Mutating a minibinder against ribosomal protein bL17

The target was large ribosomal subunit protein bL17 from Mycoplasma mycoides subsp. mycoides SC: MSYIQKRGQNTAWRTALMRNLTTELIINESLEVTQTRAKELRRHFDHMITLAKRGDLHSRRQAASWLRDIDADKKETALQKLFNKLAKKYENRNGGYTSILKLDNRKGDNAPMVIIKLI

The starting design was a 91-residue, three-helix minibinder: SSEEERRKRLFEEIADNQYELLRKIRELEREVKGFTKEDKDAIREIRIIANLMLERAADSDLSVEELEKLYRKDLKEAKEILDKLEKKYRQ

Here is the predicted structure of the unmutated complex.
């Protein structure tokens, strides 16, 4: 049970984590996370930019299925920002949309921490 | 098993509270025209705590009891910081 529980739950929970972090990166344009998460997050964020640059309805639905629905009754959601602002920001750039900078280790877990931010 | 269900419920609670902490910070950032440096640092700390407790819940090999203990400590710390900010800026 431990092996099966760990594999199945870890995959679903890692997906939930990545969805939350991708959404936060779009909204805040920077995050402090562990180095391992930043590398994985970069891949998901690059994919979101690719979808936003394509701009069609299928791409928007695909991005909407990944991003968390934040502030649905407020001014601008992460999905709206991605397609309305970030797509235009990066329209003439092919890749390399983030930078990752090493930080001091966080107290507690002592995991290597980094800041990932939009270029 | 009952341990598996407890861990699932705990993860869902952690994810909900991480989302709620960050939502409240975003609302405060929209309403307040300027924060002191100390309050900006406090907001940064809340974000770090929120994201780290979710990351720990998703990836750690901790027992459900150890995870809950760390999570309750992290959540309490983040909520105390947030409460101080809300009292200062929202009454």
């Amino acid at each position: 049970m431990s092996y099966i529980q760990k594999r199945g739950q870890n995959t679903a929970w890692r997906t939930a984590l990545m969805r939350n972090l991708t959404t936060e990166l779009i909204i805040n344009e920077s995050l402090e996370v562990t180095q391992t998460r930043a590398k994985e997050l970069r891949r998901h964020f690059d994919h979101m930019i690719t979808l936003a640059k394509r701009g069609d309805l299928h791409s928007r639905r695909q991005a909407a299925s990944w991003l968390r629905d934040i502030d649905a009754d407020k001014k601008e959601t992460a999905l709206q920002k991605l397609f309305n602002k970030l797509a235009k920001k990066y329209e003439n750039r092919n890749g390399g949309y983030t930078s990752i900078l090493k930080l001091d280790n966080r107290k507690g877990d002592n995991a290597p921490m980094v800041i990932i931010k939009l270029i | 098993s009952s341990e598996e269900e407890r861990r699932k419920r705990l993860f869902e609670e952690i994810a909900d509270n991480q989302y709620e902490l960050l939502r409240k910070i975003r609302e405060l950032e929209r309403e307040v025209k300027g924060f002191t440096k100390e309050d900006k640092d406090a907001i940064r700390e809340i974000r770090i705590i929120a994201n780290l407790m979710l990351e720990r819940a998703a990836d750690s090999d901790l027992s459900v009891e150890e995870l809950e203990k760390l999570y309750r400590k992290d959540l309490k710390e983040a909520k105390e910081i947030l409460d101080k900010l809300e009292k200062k800026y929202r009454q």

The site combined a nonpolar patch, target W13, A16 and L17, with polar target N20 and two kinds of charged surroundings: acidic target E24, E32 and D71, and basic target R14, R37 and R106. The binder laid its first two helices across this surface. All structures and outcomes here are computed predictions, not lab measurements. Residues belong to the binder unless marked as the target's.

1. Against the target, the A15N+A58F+V64L form was predicted to perform worse than the starting design. A58, on helix 2, had rested against target W13 and L17, while A15 and V64 had no steady contacts. The mutant could not be placed with confidence. A phenyl ring may have been too large for the space a methyl group had filled.

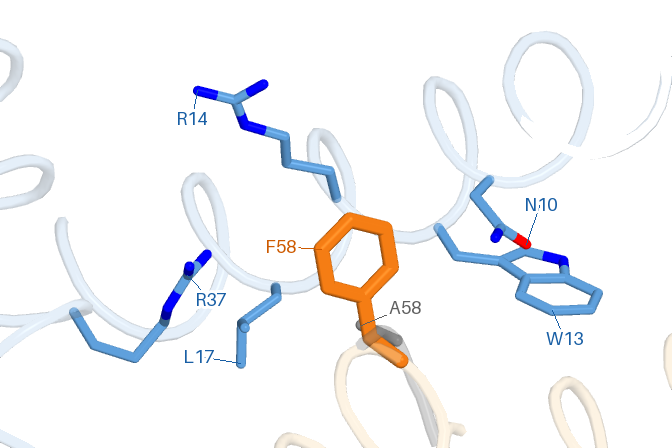
A58F near target W13 and L17, with the old side chain gray, the new one orange and target residues blue. These views use one predicted model apiece and draw its polar contacts as dashes; the text follows the consensus of the predictions, so the two can differ.

2. With R56H+A57M in place, the binder was expected to bind worse than the starting design. On helix 2, R56 had formed a salt bridge with target D109, and A57 had grazed target W13. No reliable pose emerged, but histidine, shorter and mostly neutral, would be a poor substitute in that bridge.

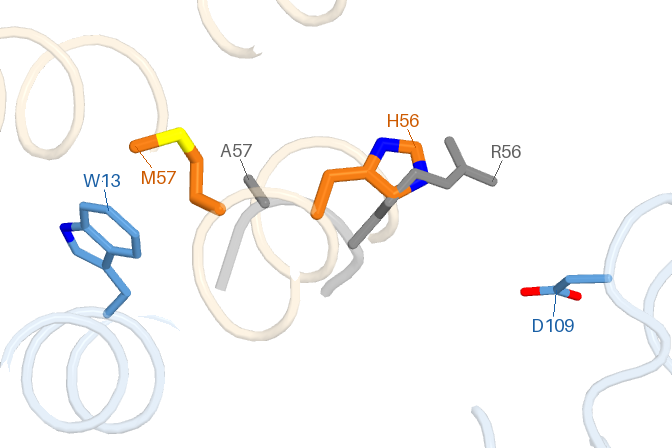
R56H+A57M with target W13 and D109.

3. Predicted binding for A15N+I48A showed a gain over the starting design. On helix 1, N15 made a hydrogen bond to target N20, something alanine's side chain cannot do. On helix 2, I48 had leaned on target E32 and R106, whereas A48 only brushed the glutamate. Nearby, E55 gained a hydrogen bond to the backbone of target T34, although R30 and D59 each lost a salt bridge. Either the new amide pairing or less greasy bulk beside charged residues could have helped. Both mutations were carried forward.

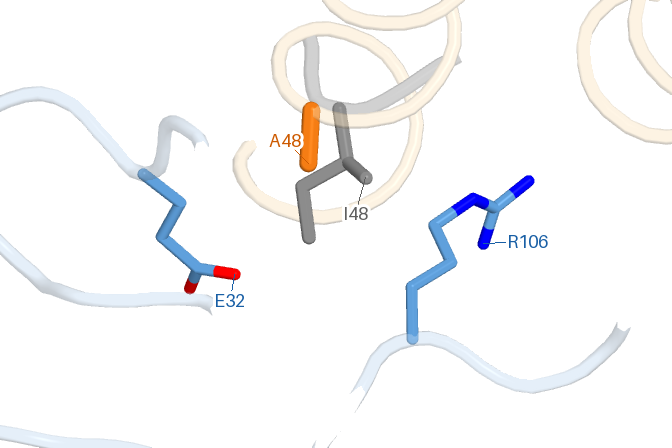
I48A with target E32 and R106.

4. The L52R+E65K form performed far worse in the prediction than the best design so far. L52, on helix 2, had lain against target R106, while E65, on helix 3, had no regular partner. The new pose was uncertain, but putting one arginine beside another suggests charge repulsion.

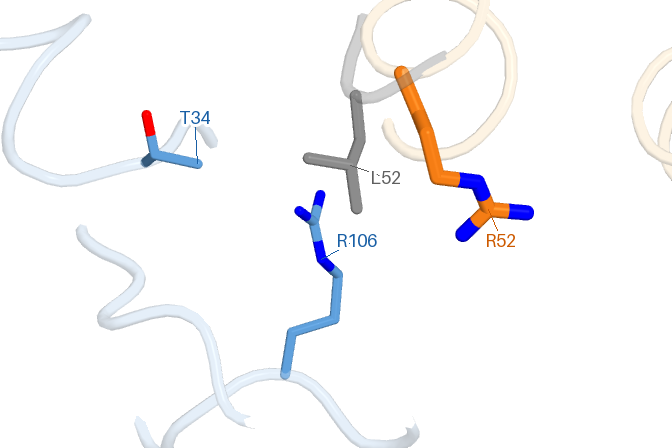
L52R with target T34 and R106.

5. With R26K+E45K, modelled binding was worse than for the best design so far, and no dependable pose was found. R26, on helix 1, had bridged target E24 and D71. Lysine keeps the charge but lacks arginine's broad, forked tip, so it may not have served both acids. E45, on helix 2, had no steady contact by then, though reversing its charge could also have mattered.

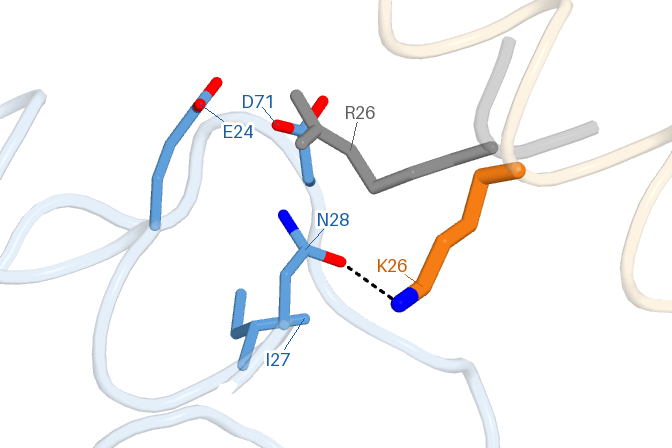
R26K with target E24, I27 and D71.

6. For R7F+K24R+A58F, the computed result was a large loss relative to the best design so far. Binder R7, on helix 1, and A58 had both touched target W13, while K24 had no lasting contact. Two new rings may have crowded that tryptophan, though there was no trustworthy pose to check.

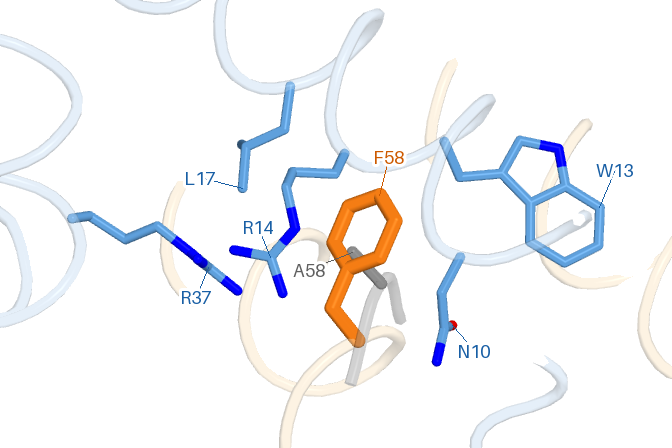
A58F with target W13, R14 and L17.

7. The L52R+R56Y form was predicted to do worse than the best design so far, and its placement was unresolved. The leucine beside target R106 again became a positive residue, and tyrosine could not replace the salt bridge from R56 to target D109. Either change in charge could have hurt.

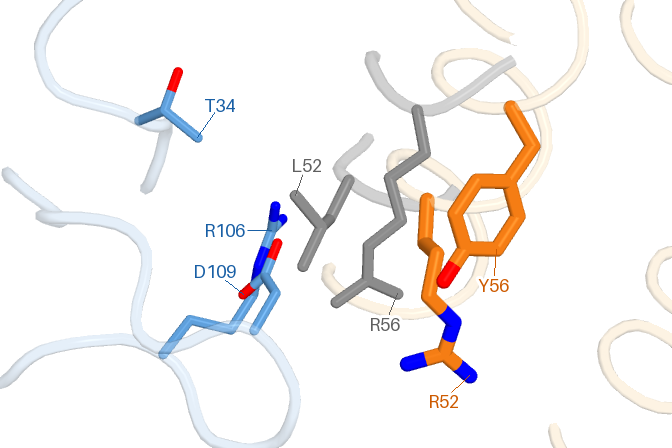
L52R+R56Y with target R106 and D109.

8. With A57S+D61F in place, expected binding fell below that of the best design so far. A57 had only skimmed target W13, and D61, in the loop after helix 2, had no steady partner. The mutant lacked a reliable pose, and these sparse contacts do not explain the loss.

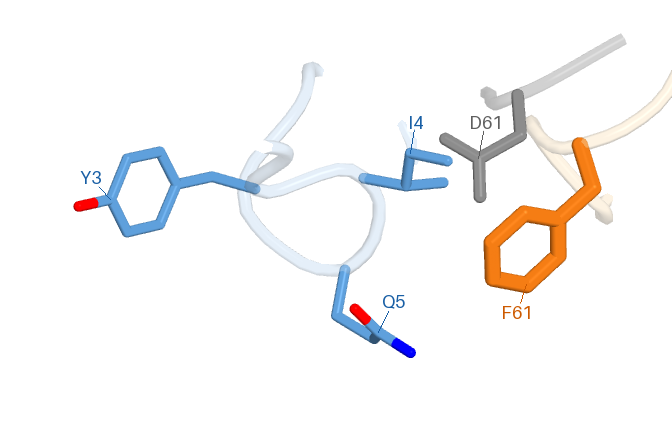
D61F with target Y3, I4 and Q5.

9. Predicted binding for R7F+A58F showed a large loss against the best design so far, again without a convincing pose. This repeated step 6 without K24R, so the two phenylalanines, both at positions that had touched target W13, were enough to do the damage.

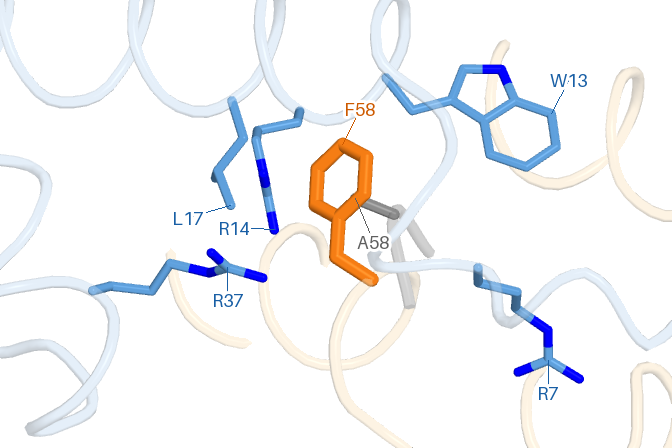
A58F with target R7, W13 and L17.

10. The Y19F+A48H+E55N form was computed to fare far worse than the best design so far. Y19 and A48 had made only glancing contact with target D71 and E32, respectively. E55, on helix 2, had more to lose: it lay against target L17, T34 and R37 and hydrogen-bonded to the threonine. Shorter, neutral asparagine may not have sustained that network, but three mutations and an uncertain pose leave the cause open.

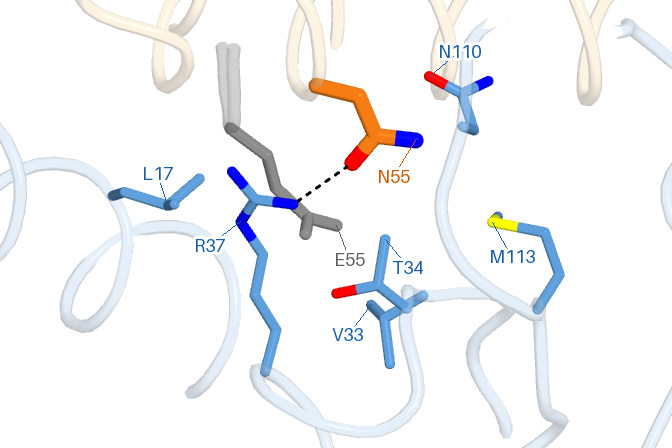
E55N with target L17, T34 and R37.

11. With R7F alone, the binder was predicted to bind worse than the best design so far. F7 kept the old contact with target W13 and added one with target R7. The pose shifted, bringing F11 onto target A16 and R44 onto target E32, while R26 stopped packing against target D71. An aromatic ring can suit both tryptophan and arginine, so the contacts do not readily explain the loss.

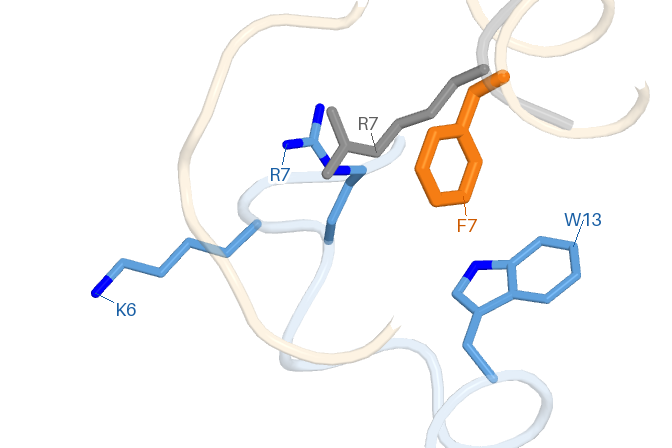
Binder R7F with target K6, R7 and W13.

12. For E55D+S60N, modelled binding was a loss relative to the best design so far. D55 kept a hydrogen bond to target T34 and formed a salt bridge with target R37, but lost the packing and backbone hydrogen bond that E55 had made with that threonine. In the loop, S60 had hydrogen-bonded to target N10, whereas N60 merely grazed target K6. The lost interactions may have outweighed the added charge pairing.

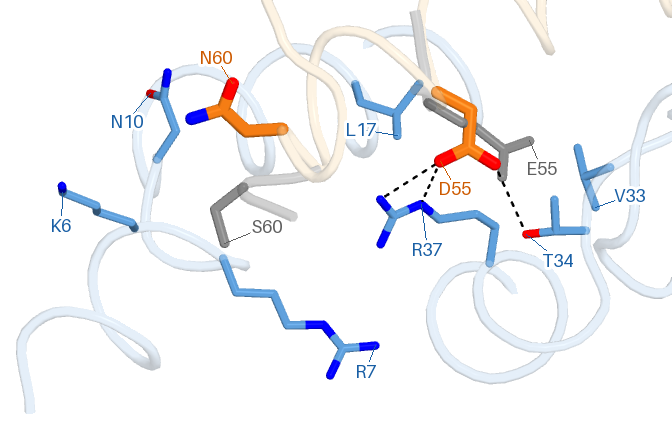
E55D+S60N with target K6, N10, T34 and R37.

13. Against the target, the R7F+Y19I+R90Y form was predicted to perform far better than the best design so far. The pose shifted, with F7 again against target R7 and W13. On helix 1, where Y19 had only brushed target D71, I19 settled against target I70, a natural pairing of nonpolar side chains. F11 reached target A16 and R26 reached target I27, while N51 left target L21. Position 90, on helix 3, had no steady contact before or after. Since R7F alone had lost ground, its companions mattered, and the contacts point to Y19I without proving it. All three were carried forward.

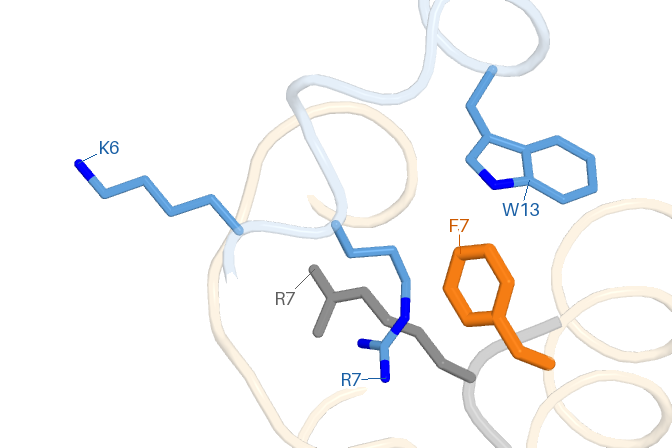
Binder R7F beside target K6, R7 and W13.

14. With K8E+R47A+L62M in place, expected binding was worse than for the best design so far. K8 had rested on target W13, R47 had lightly touched target N28, and loop residue L62 had made a backbone hydrogen bond to target R7. None of the replacements held a steady contact, and a new hydrogen bond from R30 to the backbone of target A72 apparently did not compensate.

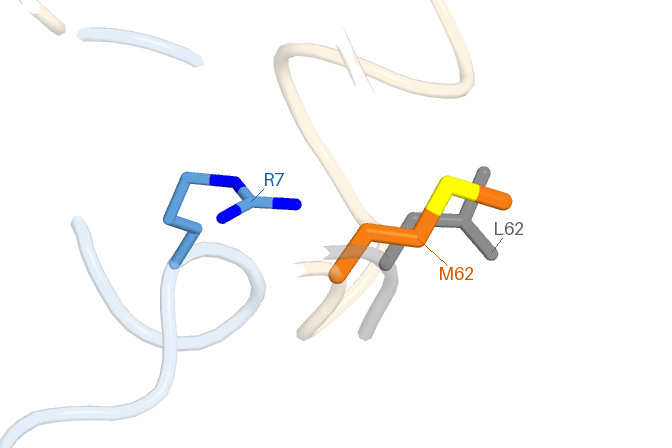
L62M with target R7.

15. Predicted binding for D59E showed a gain over the best design so far. At the end of helix 2, D59 had formed a salt bridge with target R37 alone, while E59 paired with both target R14 and R37. The extra methylene probably gave the same negative charge enough reach for both arginines. The mutation was kept.

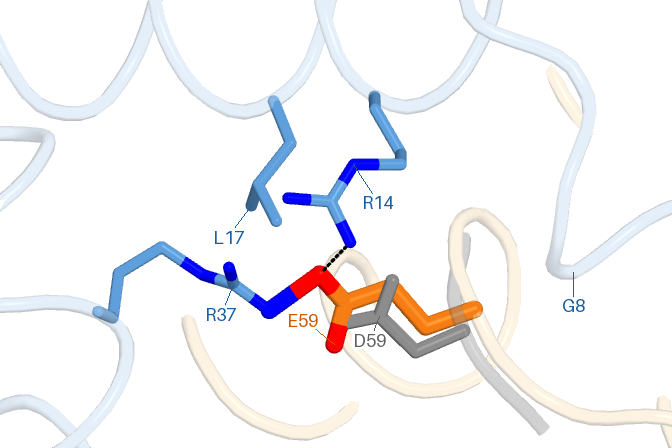
D59E with target R14 and R37.

16. The A58F+S63D form performed far worse in the prediction than the best design so far, and gave no reliable pose. A58 had still been tucked against target W13 and L17, while loop residue S63 only skimmed target R7. Crowding at position 58 again seemed the likelier cause.

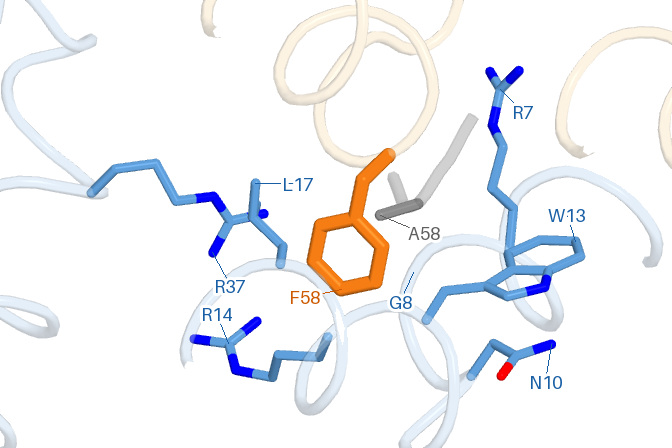
A58F among target W13, R14, L17 and R37.

17. With A58F+E59G, modelled binding was far worse than for the best design so far, and the binder could not be placed securely. Besides the added bulk near target W13 and L17, glycine removed the charge that had paired with target R14 and R37, and it may have loosened the helix end.

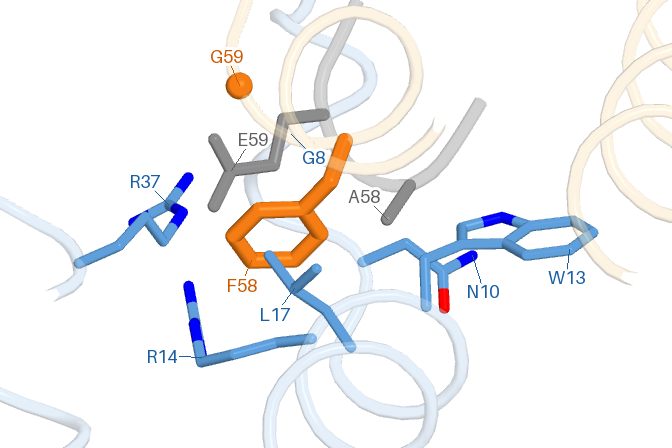
A58F+E59G with target W13, R14, L17 and R37.

18. For A58F+V64L, the computed result was a large loss relative to the best design so far, with the pose again in doubt. V64, on helix 3, had made only slight contact with target R7, so suspicion fell mainly on losing alanine's close fit against target W13 and L17.

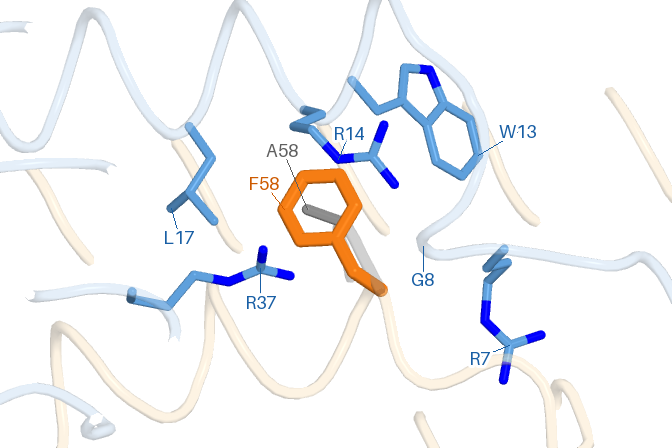
A58F near target R7, W13 and L17.

19. The N17S+V64L form was predicted to do worse than the best design so far. Position 17, on helix 1, had no steady contact either way, and L64 lost valine's light touch on target R7. So small a change does little to explain the result.

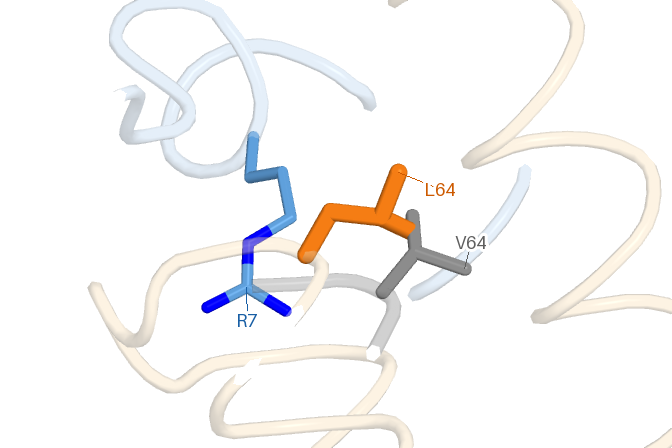
V64L with target R7.

The best design overall came from step 15 and carried R7F+A15N+Y19I+I48A+D59E+R90Y. It had a confidently modelled interface and was predicted to bind far better than the start.

Its sequence was: SSEEERFKRLFEEINDNQIELLRKIRELEREVKGFTKEDKDAIREIRAIANLMLERAAESDLSVEELEKLYRKDLKEAKEILDKLEKKYYQ

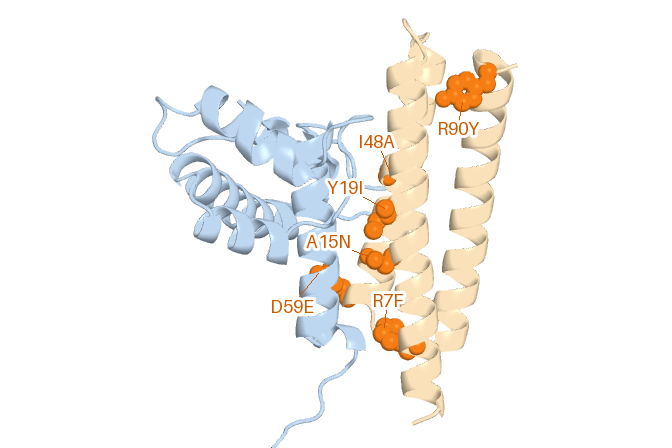
The whole final complex, with the target pale blue, the binder pale orange and side chains that differ from the start as orange spheres.

For this target, the predictions favored nonpolar cover around target W13, A16 and L17, supplied by F7, F11, L54 and a small A58, with I19 against target I70. F7 appeared in an improved design only alongside I19 and Y90. They also favored the amides N15 and Q18 facing target N20, with N15 succeeding together with a small residue at 48. Charges were complementary: long, acidic E55 and E59 met target R14, R37 and R106, R44 met target E32, and E31 and D61 met target K74 and K6. R26 and R47 added hydrogen bonds.

The predictions argued most consistently against phenylalanine at 58, although it was never tried alone. On similarly combined evidence, they favored avoiding arginine at 52 beside target R106, shorter side chains at 55, and the loss of arginine at 26 or 56.